The starting design was a nanobody modelled against a largely helical face of a TusA family sulfurtransferase from an unclassified Bartonella.

Target sequence: MAGFLKPIIYDLRGLKCPMPILKTARRLKNLASGDRLTILSDDPLAEQDFKDLCCKYHLKFDYHHRTGHIAFTIIVT

Starting nanobody: QVQLQESGGGLVQPGGSLRLSCAASGSISSELPMGWYRQPPGKQREWVATISHKGRTYYADSVKGRFAISRDNAKNTVYLQMNDLKPEDTAVYYCNALDLESDSWGQGTQVTVSS

Backbone model:
Amino acid sequence: MAGFLKPIIYDLRGLKCPMPILKTARRLKNLASGDRLTILSDDPLAEQDFKDLCCKYHLKFDYHHRTGHIAFTIIVT
Amino acid sequence: QVQLQESGGGLVQPGGSLRLSCAASGSISSELPMGWYRQPPGKQREWVATISHKGRTYYADSVKGRFAISRDNAKNTVYLQMNDLKPEDTAVYYCNALDLESDSWGQGTQVTVSS
């Protein structure tokens, strides 16, 4: 039975650039293909870093703005 | 794959200056964020400074205003200019690339600031 994989939540709120992208990159290296990582960040400059990382490595991603932060989801490939 | 070699460390008096170099092999340092880290005696490695692929720089609060990270893409080299050095800056300094496809660290370069 194909299951729905829950995203792993990585809460990086309170950290300012470049820490969100550095920690995200390190976390991604320890995940398996197909895993979903959702990062929470409240530094407005971090969104572009996440996009740049995903574009560089051709990772699928999605994001949603919440009150006071972004939830950015990356699918590990 | 990126291979990294740090150099430029040494013994310096408080208030002195040093310039560290990080030579990267391969063609990818201009495409990746690069960073400096340090490991003080008996402590865990800590972040010091980062330069993005677009050249934006970031610093830990403890070094802001004293250290300057830069890169020379033609030489595939990243630098850390360290001014106004203090005893708490004593550590082995490492550079590292933000690269999802590798996780290599060099041997580092020792910086010692005598009090």

Residues are numbered sequentially along each chain, not by an antibody scheme. All structures and effects on binding were computed rather than measured.

The nanobody's framework Trp47 and CDR2 residues Thr50 and Tyr58 gathered around target Pro18. In CDR3, Leu98 and Leu100 lay along a hydrophobic surface that included target Leu22, Ala25, Leu53 and Tyr57. Binder Glu31, in CDR1, formed a salt bridge with target Lys56, and binder Asp103 formed another with target Lys29. This design was the first lead.

The first variant, T50S+L98P+D103E, changed the threonine on target Pro18, the leucine on target Ile21, Leu22 and Ala25, and the aspartate paired with target Lys29. It ranked far lower, and no reliable pose emerged. Proline may have distorted CDR3, although its effect was not isolated.

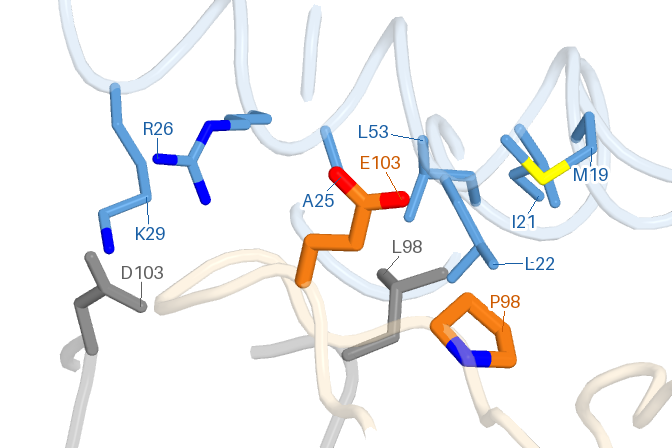
L98P and D103E near target Leu22, Ala25 and Lys29, with old side chains gray, new ones orange and target residues blue. In every panel, a dashed line is a polar contact in that particular model; only those that persist from model to model count as bonds in the text.

E31D+Y58F+L100M altered the partner of target Lys56, the tyrosine against target Cys17 and Pro18, and the leucine among target Ala25, Leu28, Leu53 and Tyr57. Computed binding fell steeply. The complex was too uncertain to show why these conservative mutations were so costly together.

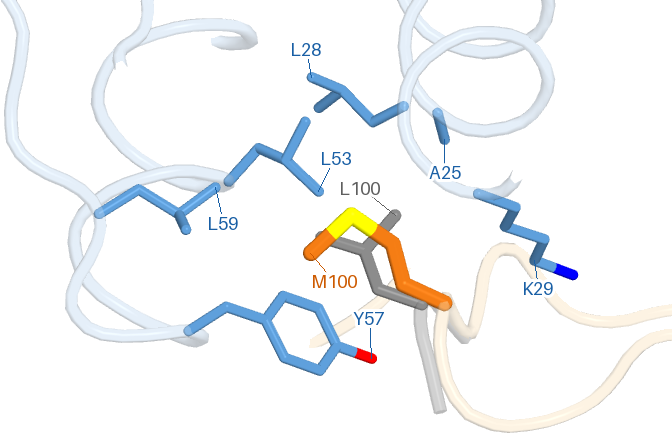
L100M among target Ala25, Leu28, Leu53 and Tyr57.

S30D+P33L+G55E replaced two CDR1 residues and one in CDR2, none in steady contact with the target. The variant was a far better predicted binder and became the current lead. Leu33 rested on target Ile21 and Leu22, Asp30 made a backbone hydrogen bond to target Lys56, and Glu55 found no steady partner. Nearby, binder Leu32 reached target Leu53 and binder Lys54 reached target Asp52, while Glu31 lost its salt bridge. Added hydrophobic contact and a reseated CDR1 plausibly helped, but the credit belongs to the set.

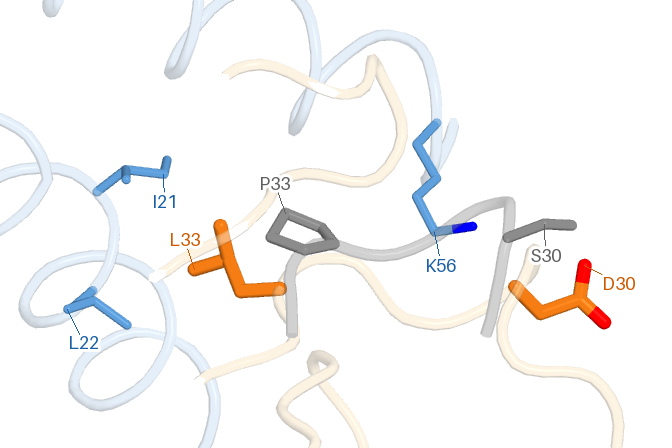
P33L and S30D with target Ile21, Leu22 and Lys56.

In this lead, Leu32 touched target Leu53, Lys56 and Tyr57, Lys54 lay against target Asp52, and Arg56 formed salt bridges with target Asp49 and Asp52. L32V+K54F+R56Y changed all three and was strongly disfavored by the calculation. It had no dependable pose, though removing two positive charges beside an acidic patch was a likely liability.

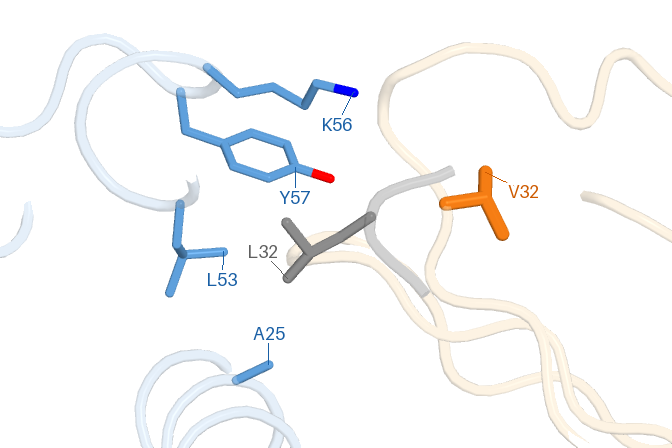
L32V beside target Leu53, Lys56 and Tyr57.

D30E+H53R lengthened the aspartate bonded to target Lys56 and replaced the histidine lying on target Asp52 and Lys56. It came out far behind in the prediction. Glu30 gained a salt bridge to that lysine, but Arg53 brought a positive charge close to it, and the repulsion may have outweighed the gain.

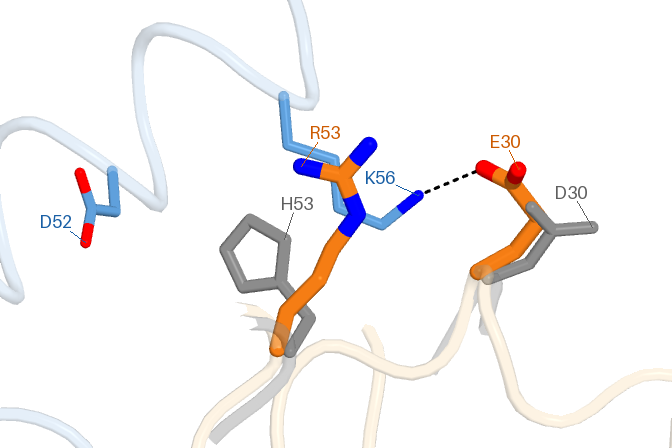
H53R and D30E near target Asp52 and Lys56.

E31I+D103E changed a glutamate that now only grazed target Lys56 and an aspartate now paired with target Arg26. Computed binding went up, and both mutations were carried forward. Glu103 kept the salt bridge, and binder Tyr37 replaced binder Asn96 in hydrogen bonding to the same arginine. Ile31 had no steady partner, so the contacts offered no clear explanation.

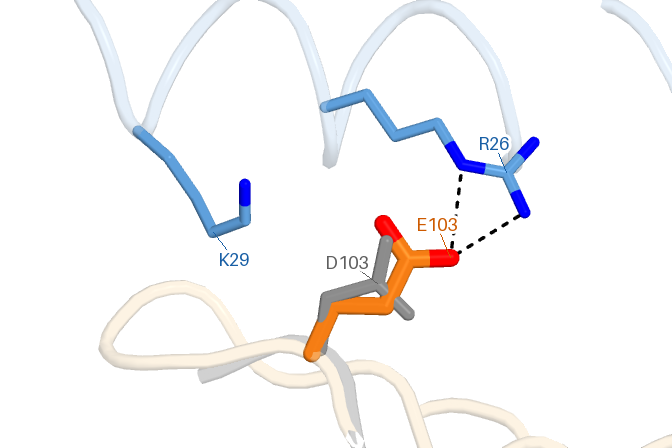
D103E with target Arg26 and Lys29.

L100Y put an aromatic ring in place of the leucine contacting target Ala25, Leu28, Leu53 and Tyr57. This variant ranked lower than the current lead. Tyr100 reached target Leu59 but lost target Ala25 and Leu53, suggesting that the larger, flat side chain could not settle where leucine had.

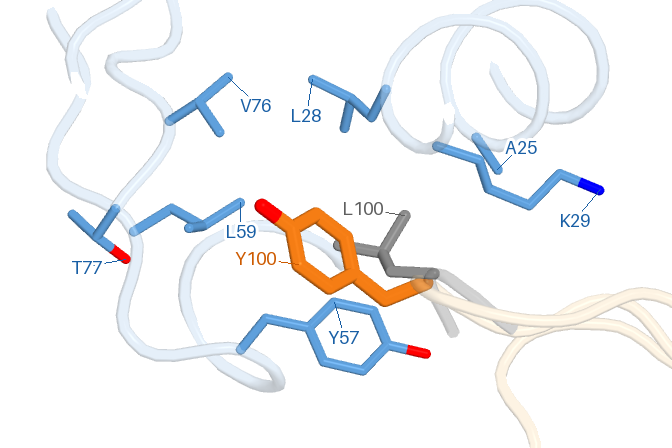
L100Y among target Ala25, Leu28, Tyr57 and Leu59.

L32F+R56M+Y58D altered the leucine on target Leu53, the arginine bridging target Asp49 and Asp52, and the tyrosine that touched target Pro18 and hydrogen bonded to target Asp49. The result was a much poorer predicted binder that could not be placed with confidence. Removing a positive charge and adding a negative one near the target's aspartates probably contributed.

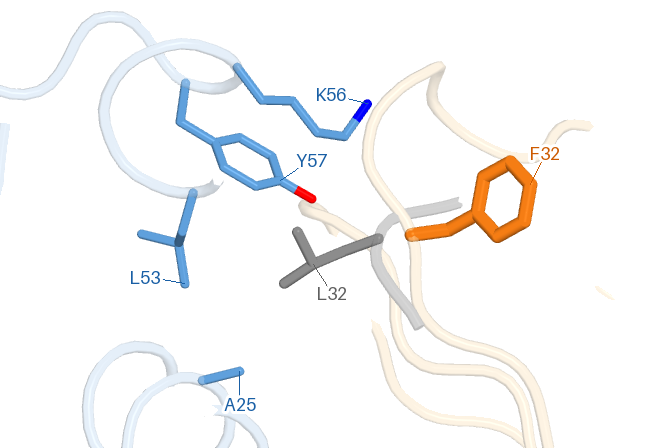
L32F, laid onto the earlier design's pose, near target Leu53, Lys56 and Tyr57.

L32V+L33N+S102G changed the CDR1 leucines, which covered target Ile21, Leu22 and Leu53, and a serine that brushed target Lys29. Computed binding dropped sharply. Val32 kept its partners, but Asn33 lost target Ile21, and binder Leu100 slipped off target Ala25 and Leu53. A polar amide at position 33 probably suited this nonpolar surface poorly.

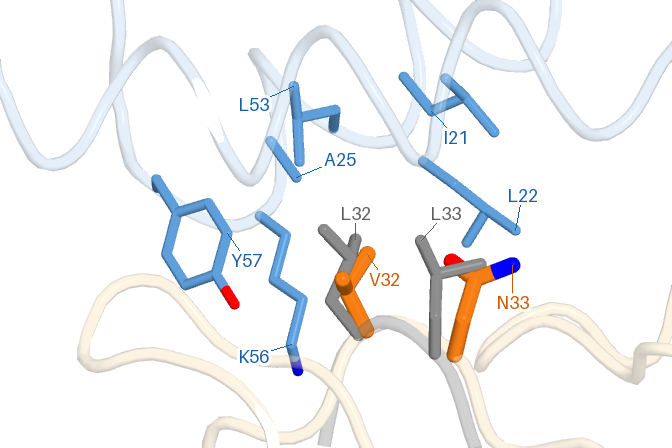
L32V and L33N with target Ile21, Leu22, Leu53 and Tyr57.

T50Y+K54Y+Y58V replaced the two CDR2 residues on target Pro18 and the lysine on target Asp52. It ranked far lower. Both new tyrosines made additional contacts, yet Val58 retained only target Cys17, binder Leu33 lost target Leu22, and binder Trp47 lost target Met19. The new contacts apparently could not replace the established ones.

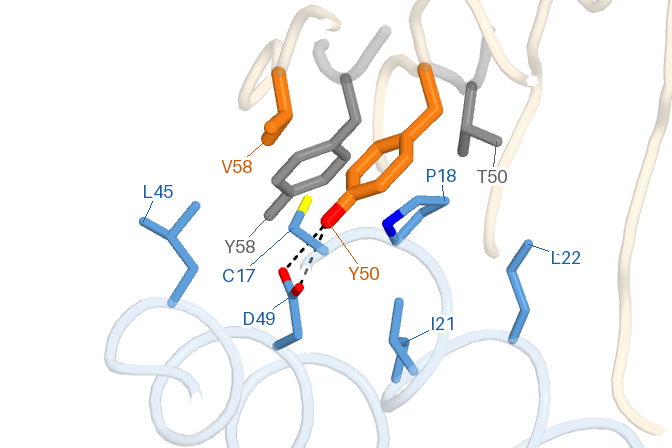
T50Y and Y58V around target Cys17, Pro18, Ile21 and Asp49.

Y58N+L100S put small polar residues in place of the tyrosine at target Pro18 and Asp49 and the leucine among target Ala25, Leu28 and Leu53. The calculation strongly disfavored it. All those contacts disappeared, leaving Asn58 on target Cys17 and Ser100 on target Tyr57. Reduced hydrophobic burial at both sites was the likely cause.

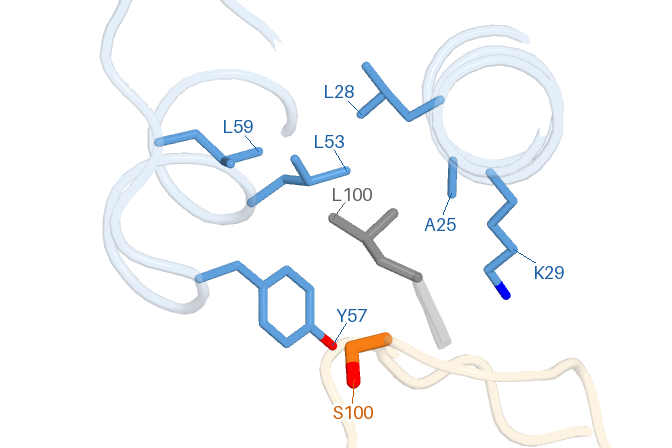
L100S near target Ala25, Leu28, Leu53 and Tyr57.

L32R+L100I changed both leucines that touched target Leu53 and Tyr57. The variant fell far behind in the prediction. Arg32 formed a salt bridge with target Asp49 but left target Lys56 and Tyr57, while Ile100 lost target Ala25, Leu28 and the backbone hydrogen bond to target Tyr57. The new charge pair seemingly did not repay the disturbed packing.

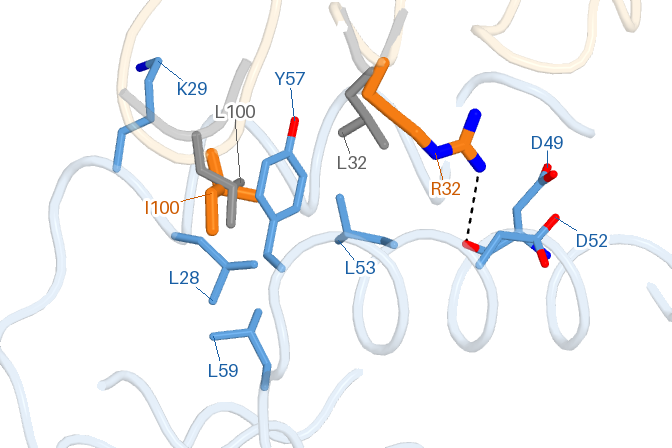
L100I and L32R with target Asp49, Leu53, Tyr57 and Leu59.

L98T+L100I combined the same isoleucine mutation with a change to the leucine spanning target Leu22, Ala25 and Arg26. Computed binding went down. Thr98 reached only target Leu22. Ile100 kept leucine's packing partners this time but again lacked the backbone hydrogen bond, so either mutation could have contributed.

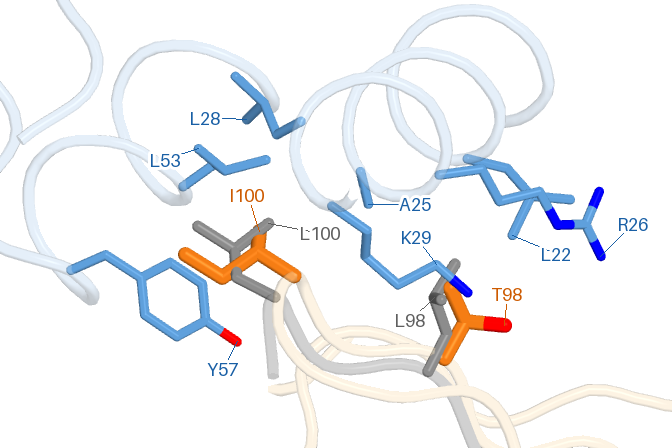
L100I and L98T along target Leu22, Ala25, Arg26 and Tyr57.

R56Y+E101W replaced the arginine paired with target Asp49 and Asp52 and a glutamate in marginal contact with target Lys29. It was a far poorer predicted binder. Trp101 met target Tyr57 and binder Lys54 gained a salt bridge to target Asp52, but Tyr56 merely skimmed that aspartate. As in the earlier variants lacking Arg56, the loss of its charge pairing was a plausible cause.

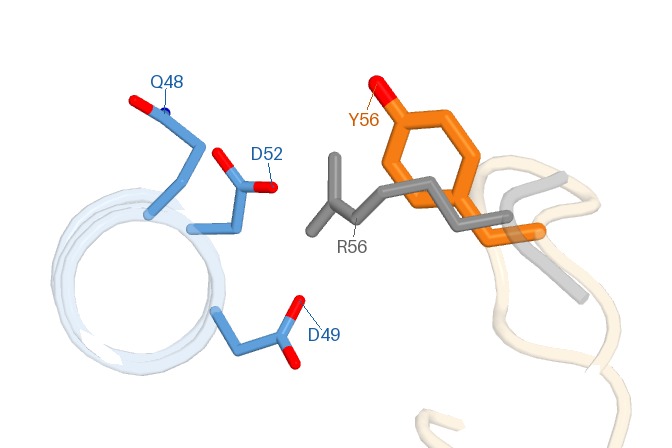
R56Y beside target Gln48, Asp49 and Asp52.

I28S exchanged a CDR1 isoleucine with no steady target contact for a small polar residue. The variant ranked higher and became the current lead. Ser28 had no steady partner either, although binder Tyr58 gained packing against target Asp49. Any benefit was presumably indirect, perhaps through the shape of the loop.

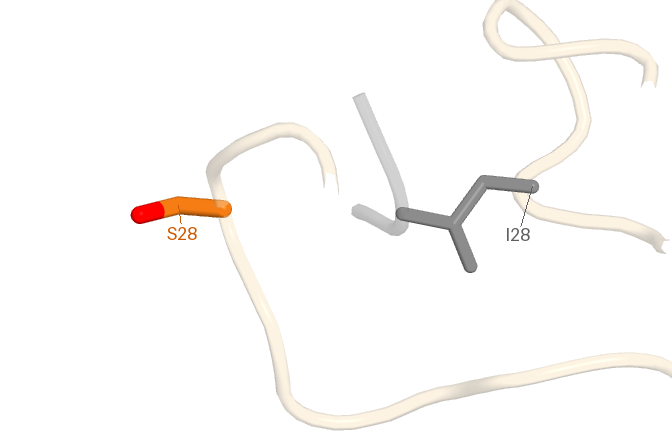
I28S, with the old binder laid onto the new pose and no target residue close enough to draw.

D99R reversed the charge of a CDR3 residue that lightly touched target Lys29 and Tyr57. It came out behind in the prediction. Arg99 remained peripheral, but binder Asp30 and Leu32 lost their contacts with target Lys56. A positive charge may have been unwelcome near the target's lysines, though the contacts did not establish this.

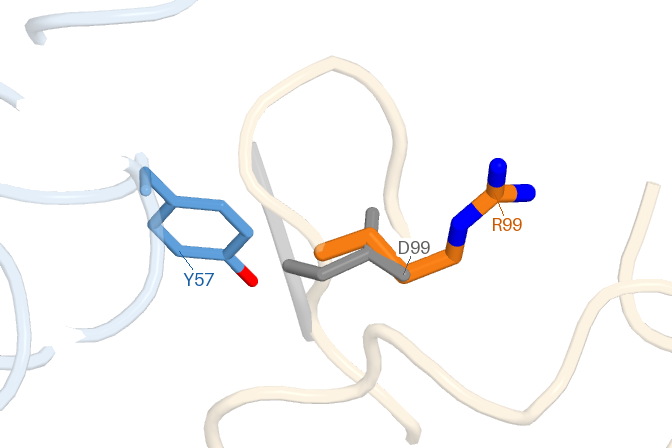
D99R near target Tyr57.

L32Y+L33I+T50W changed the leucine on target Leu53, the leucine on target Ile21 and Leu22, and the threonine on target Pro18. The calculation heavily disfavored the combination. Both aromatic side chains reached target Ile21, while Ile33 lost it and binder Leu98 lost target Leu22. The larger rings may have displaced neighbors that already fitted well.

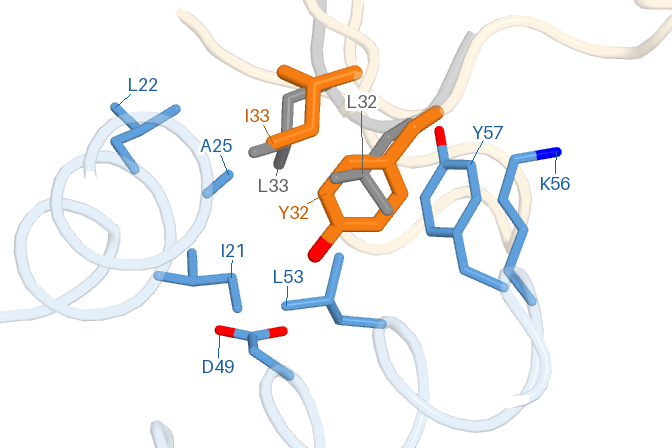
L32Y and L33I with target Ile21, Leu22, Leu53 and Tyr57.

E103D returned the partner of target Arg26 to its original length. Computed binding was essentially unchanged, and the lead kept Glu103. The salt bridge survived, and binder Asn96 took back the hydrogen bond from binder Tyr37. Either acid seemed adequate, hinting that the earlier gain from E31I+D103E owed more to E31I.

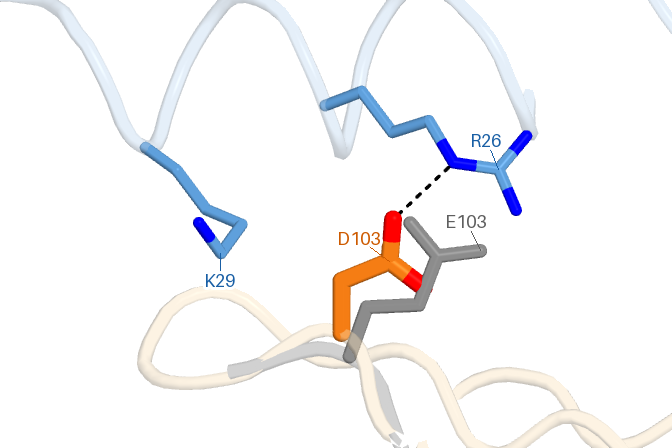
E103D with target Arg26 and Lys29.

L33F+K54Q+S102A altered the leucine on target Ile21 and Leu22, the lysine on target Asp52, and the serine near target Lys29. It ranked far lower. The new residues kept the same partners, but binder Asp30, His53 and Tyr58 lost contacts with target Lys56, Asp52 and Asp49, respectively. Extra bulk at position 33 or the missing charge at 54 may have shifted the loops.

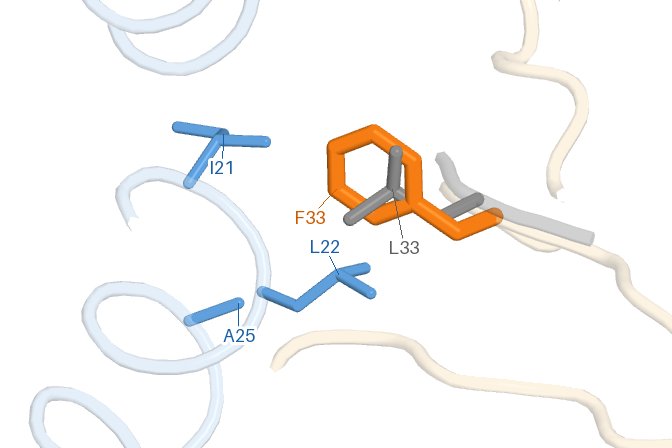
L33F against target Ile21, Leu22 and Ala25.

The best design overall carried I28S+S30D+E31I+P33L+G55E+D103E. It was a far better predicted binder than the start, with a confidently modelled interface.

Final nanobody: QVQLQESGGGLVQPGGSLRLSCAASGSSSDILLMGWYRQPPGKQREWVATISHKERTYYADSVKGRFAISRDNAKNTVYLQMNDLKPEDTAVYYCNALDLESESWGQGTQVTVSS

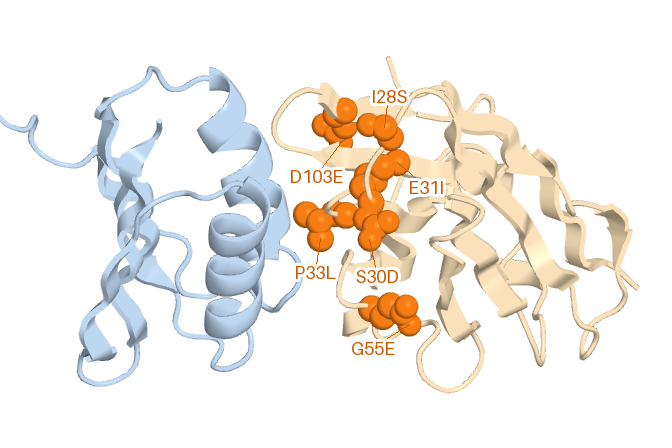
The final complex, with the target pale blue, the binder pale orange and side chains that differ from the start as orange spheres.

Against this target, the predictions favored medium-sized aliphatic side chains on the hydrophobic helices: binder Leu33 and Leu98 around target Leu22, and binder Leu32 and Leu100 around target Leu53 and Tyr57. Binder Trp47, Thr50 and Tyr58 enclosed target Pro18 with two rings and a small side chain. Around this core, the favored design set Arg56 and Lys54 by target Asp49 and Asp52, an acid at position 103 opposite target Arg26, and Asp30 in a backbone hydrogen bond with target Lys56. Positions without steady contact, such as binder 28, were also worth varying.

The predictions disfavored variants that made the four leucines polar, aromatic or differently branched, enlarged binder Thr50, replaced binder Arg56 or Tyr58, or placed arginine near the target's lysines. Most of these mutations were tested in combination, so their individual costs remain uncertain. Across the variants, preserving close hydrophobic fit and complementary charge appeared to matter more than simply adding contacts.